# A helical minibinder on a CheX-like domain

The binder covers a largely helical surface of a chemotaxis phosphatase CheX-like domain-containing protein from Nitrospinota, where a patch of nonpolar side chains is bordered by polar and charged ones. All structures and outcomes described here come from computation, and none has been measured.

Target sequence: MQFLESEIQKYNKLVWSTLLGFDIEPESGTYNFSSEDTVTGSVQVTGKWNGVISLYLPSALVARITETMFSLNSGDSSPETKKDAIGELINMIGGNIKSMLPQPSSLSTPIFSMEGQSQQFPYTKRVTECKFVCNGNPFMLSLYEQTKDPNEK

Starting binder: PSEEFRRKLEKFVPVLREELKTYRRRIREAKEKGEPPETIERLIRIFENLGEQLQFVINKLAQ

In silico complex, binder last:
Amino acid sequence: MQFLESEIQKYNKLVWSTLLGFDIEPESGTYNFSSEDTVTGSVQVTGKWNGVISLYLPSALVARITETMFSLNSGDSSPETKKDAIGELINMIGGNIKSMLPQPSSLSTPIFSMEGQSQQFPYTKRVTECKFVCNGNPFMLSLYEQTKDPNEK
Amino acid sequence: PSEEFRRKLEKFVPVLREELKTYRRRIREAKEKGEPPETIERLIRIFENLGEQLQFVINKLAQ
């Protein structure tokens, strides 16, 4: 998956700089994402390849993204506008990832977990993890491959 | 998408077009230099993925 990780990193850098004006850098390191401070957006991939694409962002970065994307004043974002902003990002990044996976495959609509919530992806294994830093804020994108069909009936 | 996001996507189109031109040039140069086939195939795959992303953005703007 090293080729996929490199392509994901390059495309993320283009998207973040062009759409938001934010420079991001890949980072290798260990950092913990507390559910109390993390917003998660995910999309399910179904078809020839099955799995989940998940984006983990600290709350402060989500506020900055939302304000920038929709030209809002500081402090004016809401959970709904934050979901809209993260949804646009994950749709673009997810579309890029999907184009590199076995076809045909499709993406679900995004599913969100706001601060204090979490998502679990049973019957999957993480096959790719791309860590980044944006203005001192670490964030992560992960790809999970389905290991078995959870709906065997 | 919102009108603000549509305007940001419009700015992304020329960025993607420039990246496609860069990779087209890199593929040509790699062939002329006799680079290994694996290297050339990797560059072609990147170019094709960028082309699909450009088409995705164009389609989204046409909605």

The binder lays two helices across this surface. Helix 1 faces target Leu14, Val15, Thr18, Leu19, Met69 and Met92, while helix 2 runs from target Phe3 and Glu7 past Tyr11 and Asn96 to Glu88. Substitutions are always in the binder. Each mutant is made from and compared with the reference, the best design up to that point.

## The aromatic residues of helix 1

There is reason to expect that Phe5→Trp strengthens binding. Near the start of helix 1, Phe5 rests against target Leu19, Met69 and Glu88. Tryptophan keeps these contacts and adds a hydrogen bond to Glu88, although binder Glu19 loses touch with target Leu14. The indole probably suits this site because it offers a broad nonpolar face together with an NH donor for the carboxylate. This mutant becomes the reference.

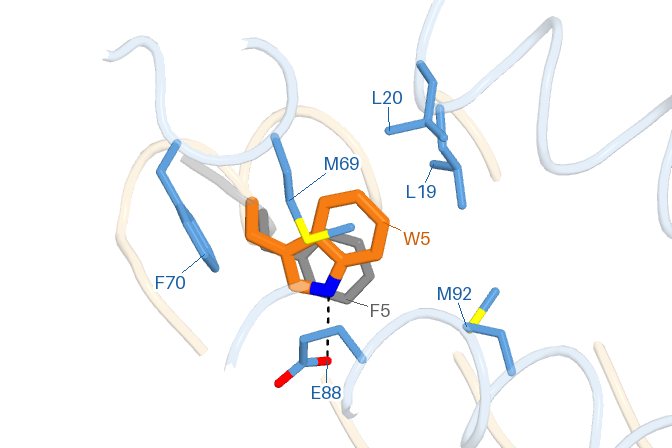
Phe5→Trp beside target Leu19, Met69, Glu88 and Met92, with the old side chain gray, the new one orange and target residues blue. Here and below, any dashes link polar atoms that lie close in one sampled model; only those that persist from model to model count as bonds in the text.

With Phe12→Tyr, the binder is predicted to underperform the reference. Phe12, midway along helix 1, nestles among target Tyr11, Leu14, Val15, Thr18, Leu19 and Met92. Tyrosine holds only Thr18, Leu19 and Met92, and binder Gln53 stops packing against target Asn96. The pocket seems to have little room for a hydroxyl, which is also costly to bury without a partner.

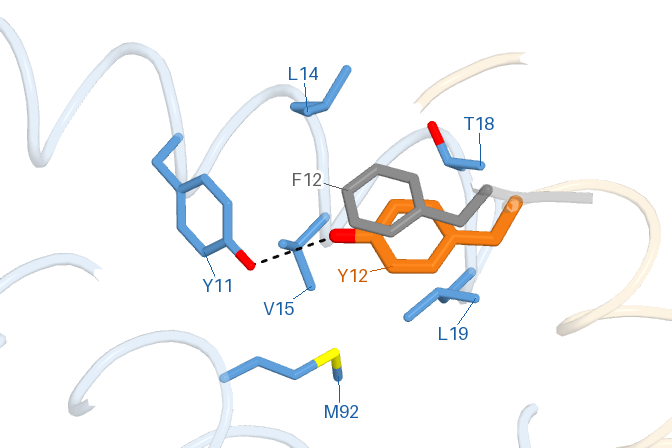
Phe12→Tyr among target Tyr11, Leu14, Val15, Thr18, Leu19 and Met92.

For Phe12→Tyr with Arg45→Glu, the computed change is a large decrease in binding. Tyr12 gives up the same contacts as before. On helix 2, Arg45 only grazes target Phe3, and its replacement only grazes Ser99. The pair fares worse than the tyrosine alone, a difference these faint contacts do not explain.

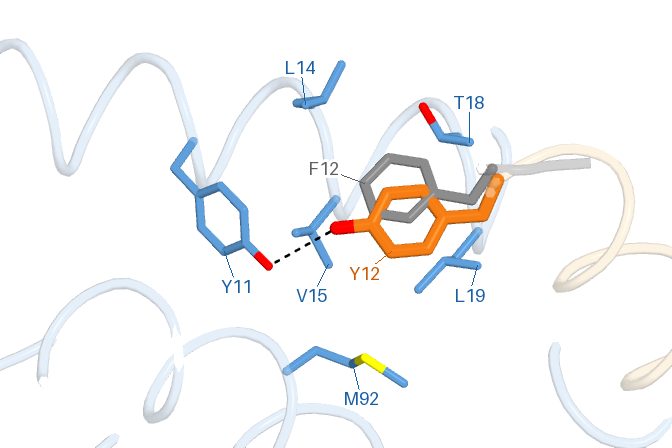
Phe12→Tyr, from the double mutant, with target Tyr11, Leu14, Val15 and Met92.

## The face of helix 2

Arg45→Glu with Asn49→Ser can be expected to strengthen binding. Position 45 remains at the fringe of target Phe3. Asn49 lies against target Ser99 and Met100, whereas the shorter serine hydrogen-bonds to Ser99 and to both the side chain and backbone of Asn96. These bonds may outweigh the loss of binder Gln53's hydrogen bond to target Tyr11 and of binder Phe56's contact with Met92. Serine is the likelier contributor, but it is not tested alone. Both substitutions enter the reference.

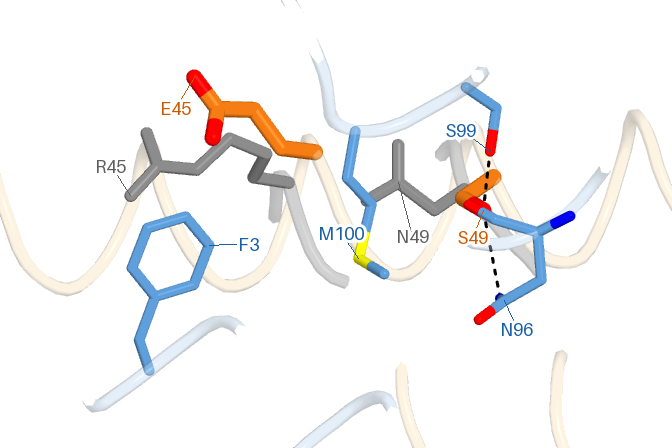
Asn49→Ser and Arg45→Glu with target Phe3, Asn96, Ser99 and Met100.

As long as it carries Arg42→Leu and Ile46→Asn, the binder is expected to trail the reference. Leu42 touches target Phe3, as the arginine does. Asn46 keeps the isoleucine's contact with target Glu7, adds a hydrogen bond to it and reaches Phe3. Binder Gln53 regains its bond to target Tyr11, but binder Phe12 parts from that residue. Added hydrogen bonds evidently do not guarantee a gain, and the cost cannot be assigned to either substitution.

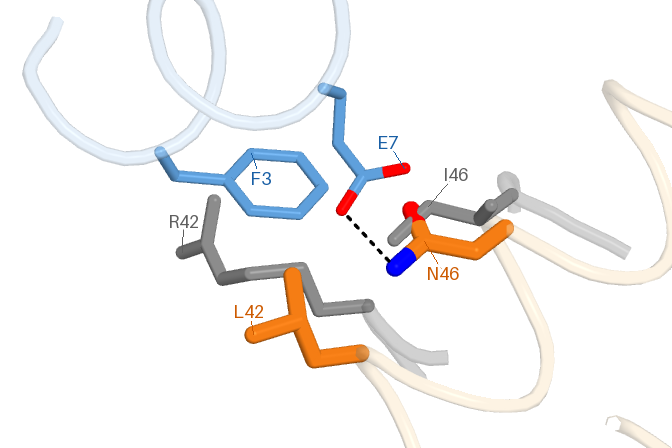
Ile46→Asn and Arg42→Leu against target Phe3 and Glu7.

For Lys11→Met with Gln53→Arg, the prediction is a steep fall in binding. Binder position 11, on helix 1, merely brushes target Thr18 in either form. Gln53 fits against target Tyr11 and Asn96 and hydrogen-bonds to the backbone of Gly95. Arginine lies against the same residues without making that bond, so its longer, charged side chain is the more plausible cause.

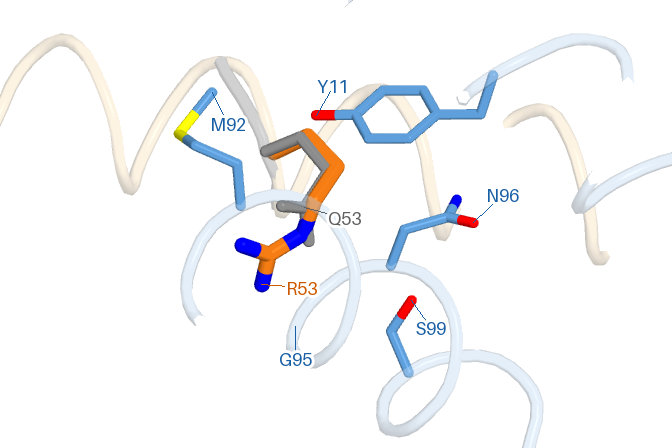
Gln53→Arg near target Tyr11, Gly95 and Asn96.

## The rim and the central pocket

There are grounds to expect that Glu4→Leu weakens binding. At the start of helix 1, Glu4 leans on Ser71 in a target loop, which leucine scarcely reaches. Binder Lys8 also loses target Met69, and binder Val15 loses Thr18. A nonpolar side chain probably gains little at this polar edge.

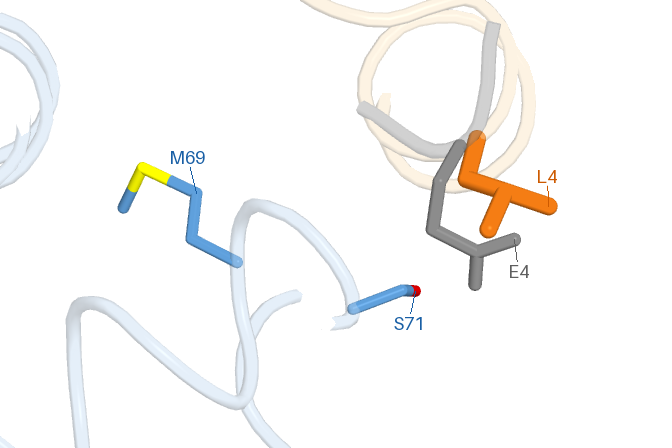
Glu4→Leu beside target Met69 and Ser71.

With Phe12→Gln and Gln53→Val, the binder is predicted to fall far behind the reference. No reliable bound arrangement emerges, so the new contacts are unknown. In principle, glutamine puts a polar amide into the nonpolar pocket, and valine cannot supply the side-chain hydrogen bond to target Gly95. Either could contribute.

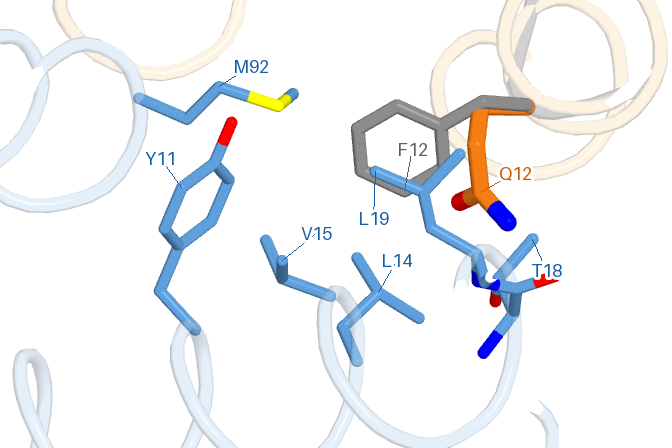
Phe12→Gln, with the mutant laid onto the earlier design's pose, among target Tyr11, Leu14, Val15, Leu19 and Met92.

For Glu45→Asp, computed binding is essentially unchanged. Glutamate only skims target Phe3, and the shorter aspartate has no lasting contact with the target. The length of this acidic side chain seems to matter little, and the reference keeps Glu45.

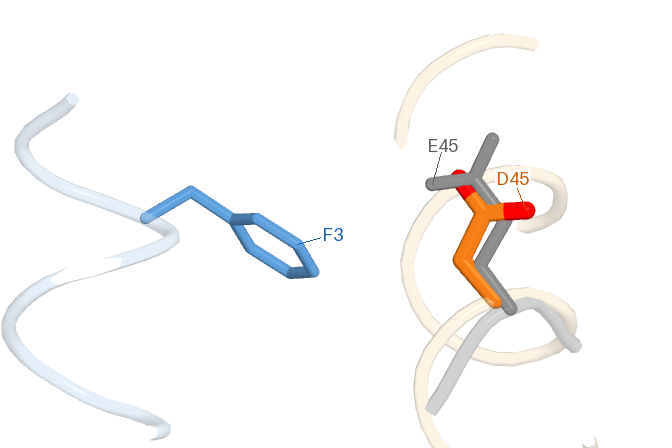
Glu45→Asp near target Phe3.

Glu19→Asp with Tyr23→Trp, late in helix 1, is expected to make binding weaker. Position 19 trades contact with target Leu14 for a salt bridge to Lys10. Tyr23 hardly meets target Glu7 and Lys10, whereas tryptophan settles against Phe3 and Glu7. Elsewhere, binder Leu16 reaches target Tyr11, Arg26 pairs with Glu7, and Arg42 bonds to the Met100 backbone. However, binder Lys8, Val15 and Ile46 lose target Met69, Thr18 and Glu7, respectively. The binder appears to shift, perhaps gaining at one end less than it gives up elsewhere.

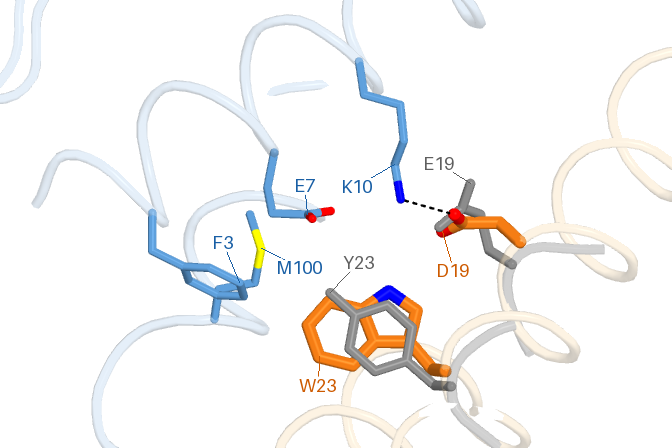
Tyr23→Trp and Glu19→Asp, with the old binder laid onto the new pose, near target Phe3, Glu7 and Lys10.

As long as Phe12→Trp is included, the binder is predicted to perform far below the reference. Its position on the target becomes uncertain. The indole is probably too bulky for the space that phenylalanine fills between target Tyr11, Val15, Leu19 and Met92, consistent with the result for tyrosine.

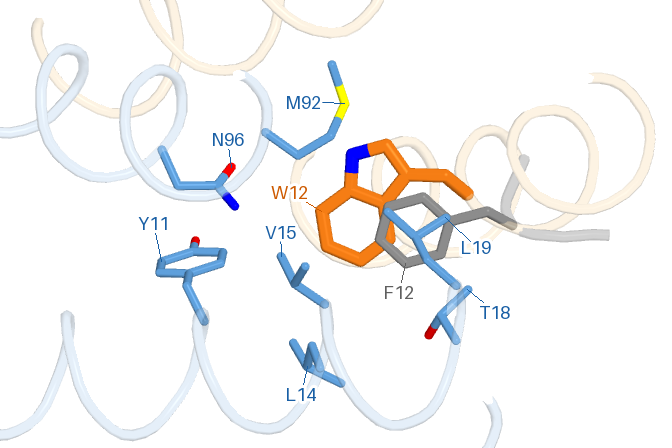
Phe12→Trp among target Tyr11, Val15, Leu19, Met92 and Asn96.

For Phe12→Trp with Ser49→Ile, the computed change is again a large decrease, with no dependable placement. Isoleucine lacks the hydroxyl that bonds to target Asn96 and Ser99. Since tryptophan alone already does this much harm, the mutant says little about position 49.

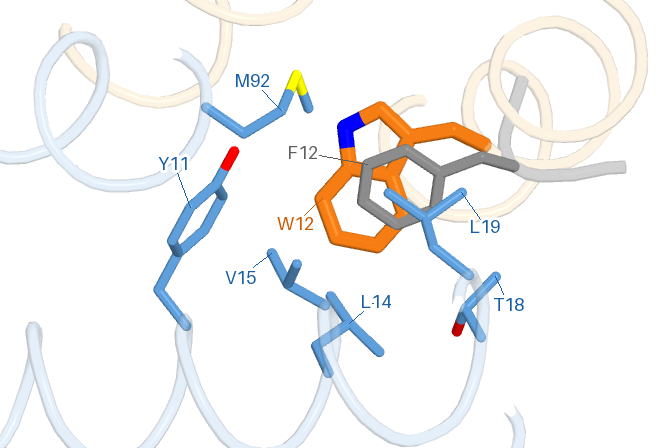
Phe12→Trp, from the double mutant, with target Tyr11, Leu14, Leu19 and Met92.

There is reason to expect that Ser49→Gly with Gln53→Arg greatly weakens binding. Here too the complex cannot be modelled with confidence. The pair removes the side chains that hydrogen-bond to target Gly95, Asn96 and Ser99, and glycine tends to loosen a helix. Arg53 appears in both this mutant and an earlier steep decline, which casts suspicion on it without isolating it.

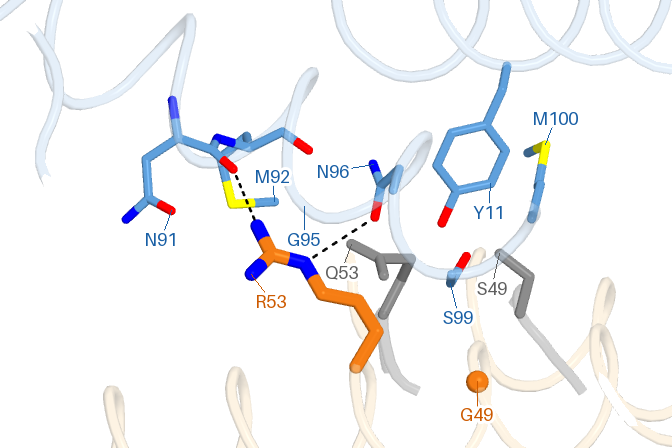
Gln53→Arg and Ser49→Gly near target Tyr11, Gly95, Asn96 and Ser99.

With Val15→Glu, the binder is expected to lag far behind the reference. Val15, a turn beyond binder Phe12, covers target Leu14 and Thr18, and glutamate retains only Thr18. Binder Glu19 gains a salt bridge to target Lys10, while binder Lys8 loses Met69. The likely cost is replacing nonpolar cover with a charge beside the pocket.

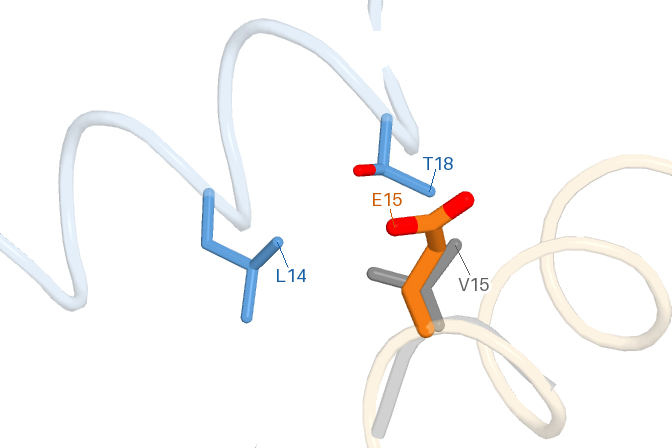
Val15→Glu against target Leu14 and Thr18.

## The polar contacts at either end

For Lys8→Arg with Ile46→Thr, the computed change is an increase in binding. Lys8, on helix 1, lies along target Leu19 and Met69. Arginine lies along Leu19 and Thr68 instead and hydrogen-bonds to the backbone of both, a role suited to its branched guanidinium group. Thr46 keeps the contact with target Glu7 and adds a hydrogen bond. Binder Glu45 also settles onto target Phe3, and binder Gln53 bonds to the Asn96 backbone. Credit cannot be divided, especially as Asn46 also bonds to Glu7 in a mutant that fares worse. Both substitutions enter the reference.

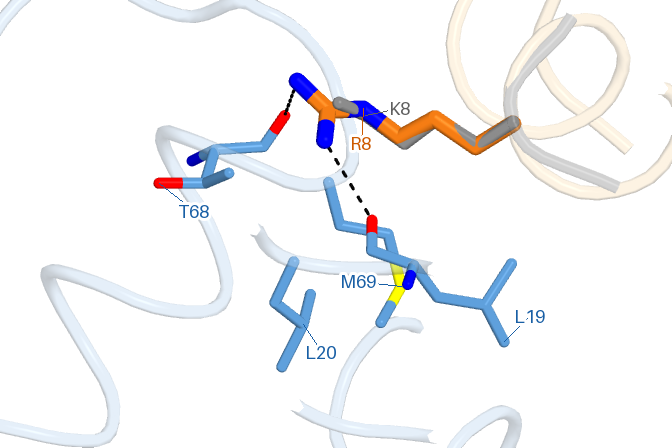
Lys8→Arg beside target Leu19, Thr68 and Met69.

Glu4→Lys with Arg42→Lys can be expected to make binding much weaker. Glu4 now touches target Phe70 and Ser71, but lysine keeps only Ser71, and binder Trp5 loses target Met92. Lys42 still meets target Phe3. The charge reversal may unsettle the start of helix 1, though these modest contact changes do not fully explain so large a decline.

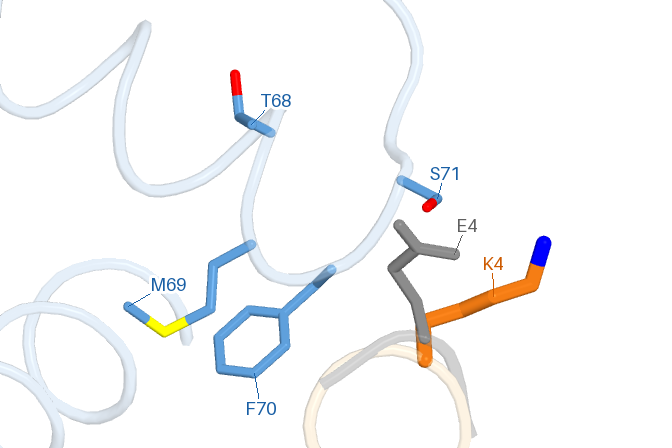
Glu4→Lys near target Met69, Phe70 and Ser71.

## What the surface asks of a binder

The best design carries Phe5→Trp, Lys8→Arg, Arg45→Glu, Ile46→Thr and Asn49→Ser. It is predicted to bind far better than the starting binder, and its interface is modelled with confidence.

Final binder: PSEEWRRRLEKFVPVLREELKTYRRRIREAKEKGEPPETIERLIETFESLGEQLQFVINKLAQ

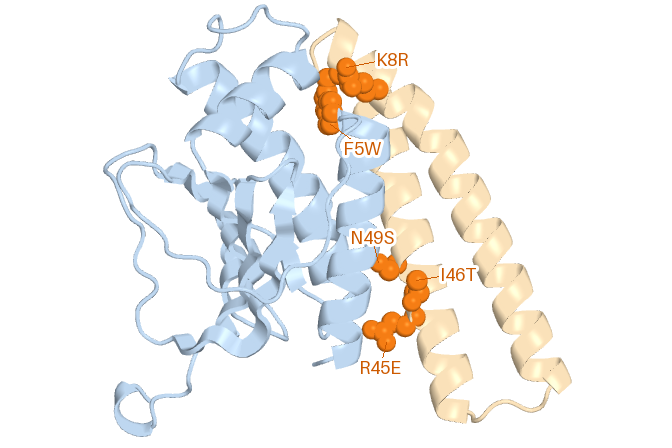
The whole final complex, with the target pale blue, the binder pale orange and side chains that differ from the start as orange spheres.

The predictions favor a closely fitted nonpolar centre on helix 1. Binder position 12 takes phenylalanine, flanked by valine at 15 over target Leu14 and Thr18. Tryptophan suits position 5, where it can both cover nonpolar surface and bond to target Glu88.

Around this centre, they favor side chains that match the target's hydrogen-bonding groups: binder Arg8 at the backbone of Leu19 and Thr68, Thr46 at Glu7, Ser49 at Asn96 and Ser99, and Gln53 at the backbone of Gly95 and Asn96. The evidence for these comes from paired substitutions. Glutamate is preferred at binder position 4, while position 45 accepts either acidic residue.

The predictions disfavor larger or more polar residues at binder position 12, glutamate at 15, leucine at 4 and, less certainly, arginine at 53. They also give no support to new peripheral contacts that come at the expense of the existing packing along helix 1.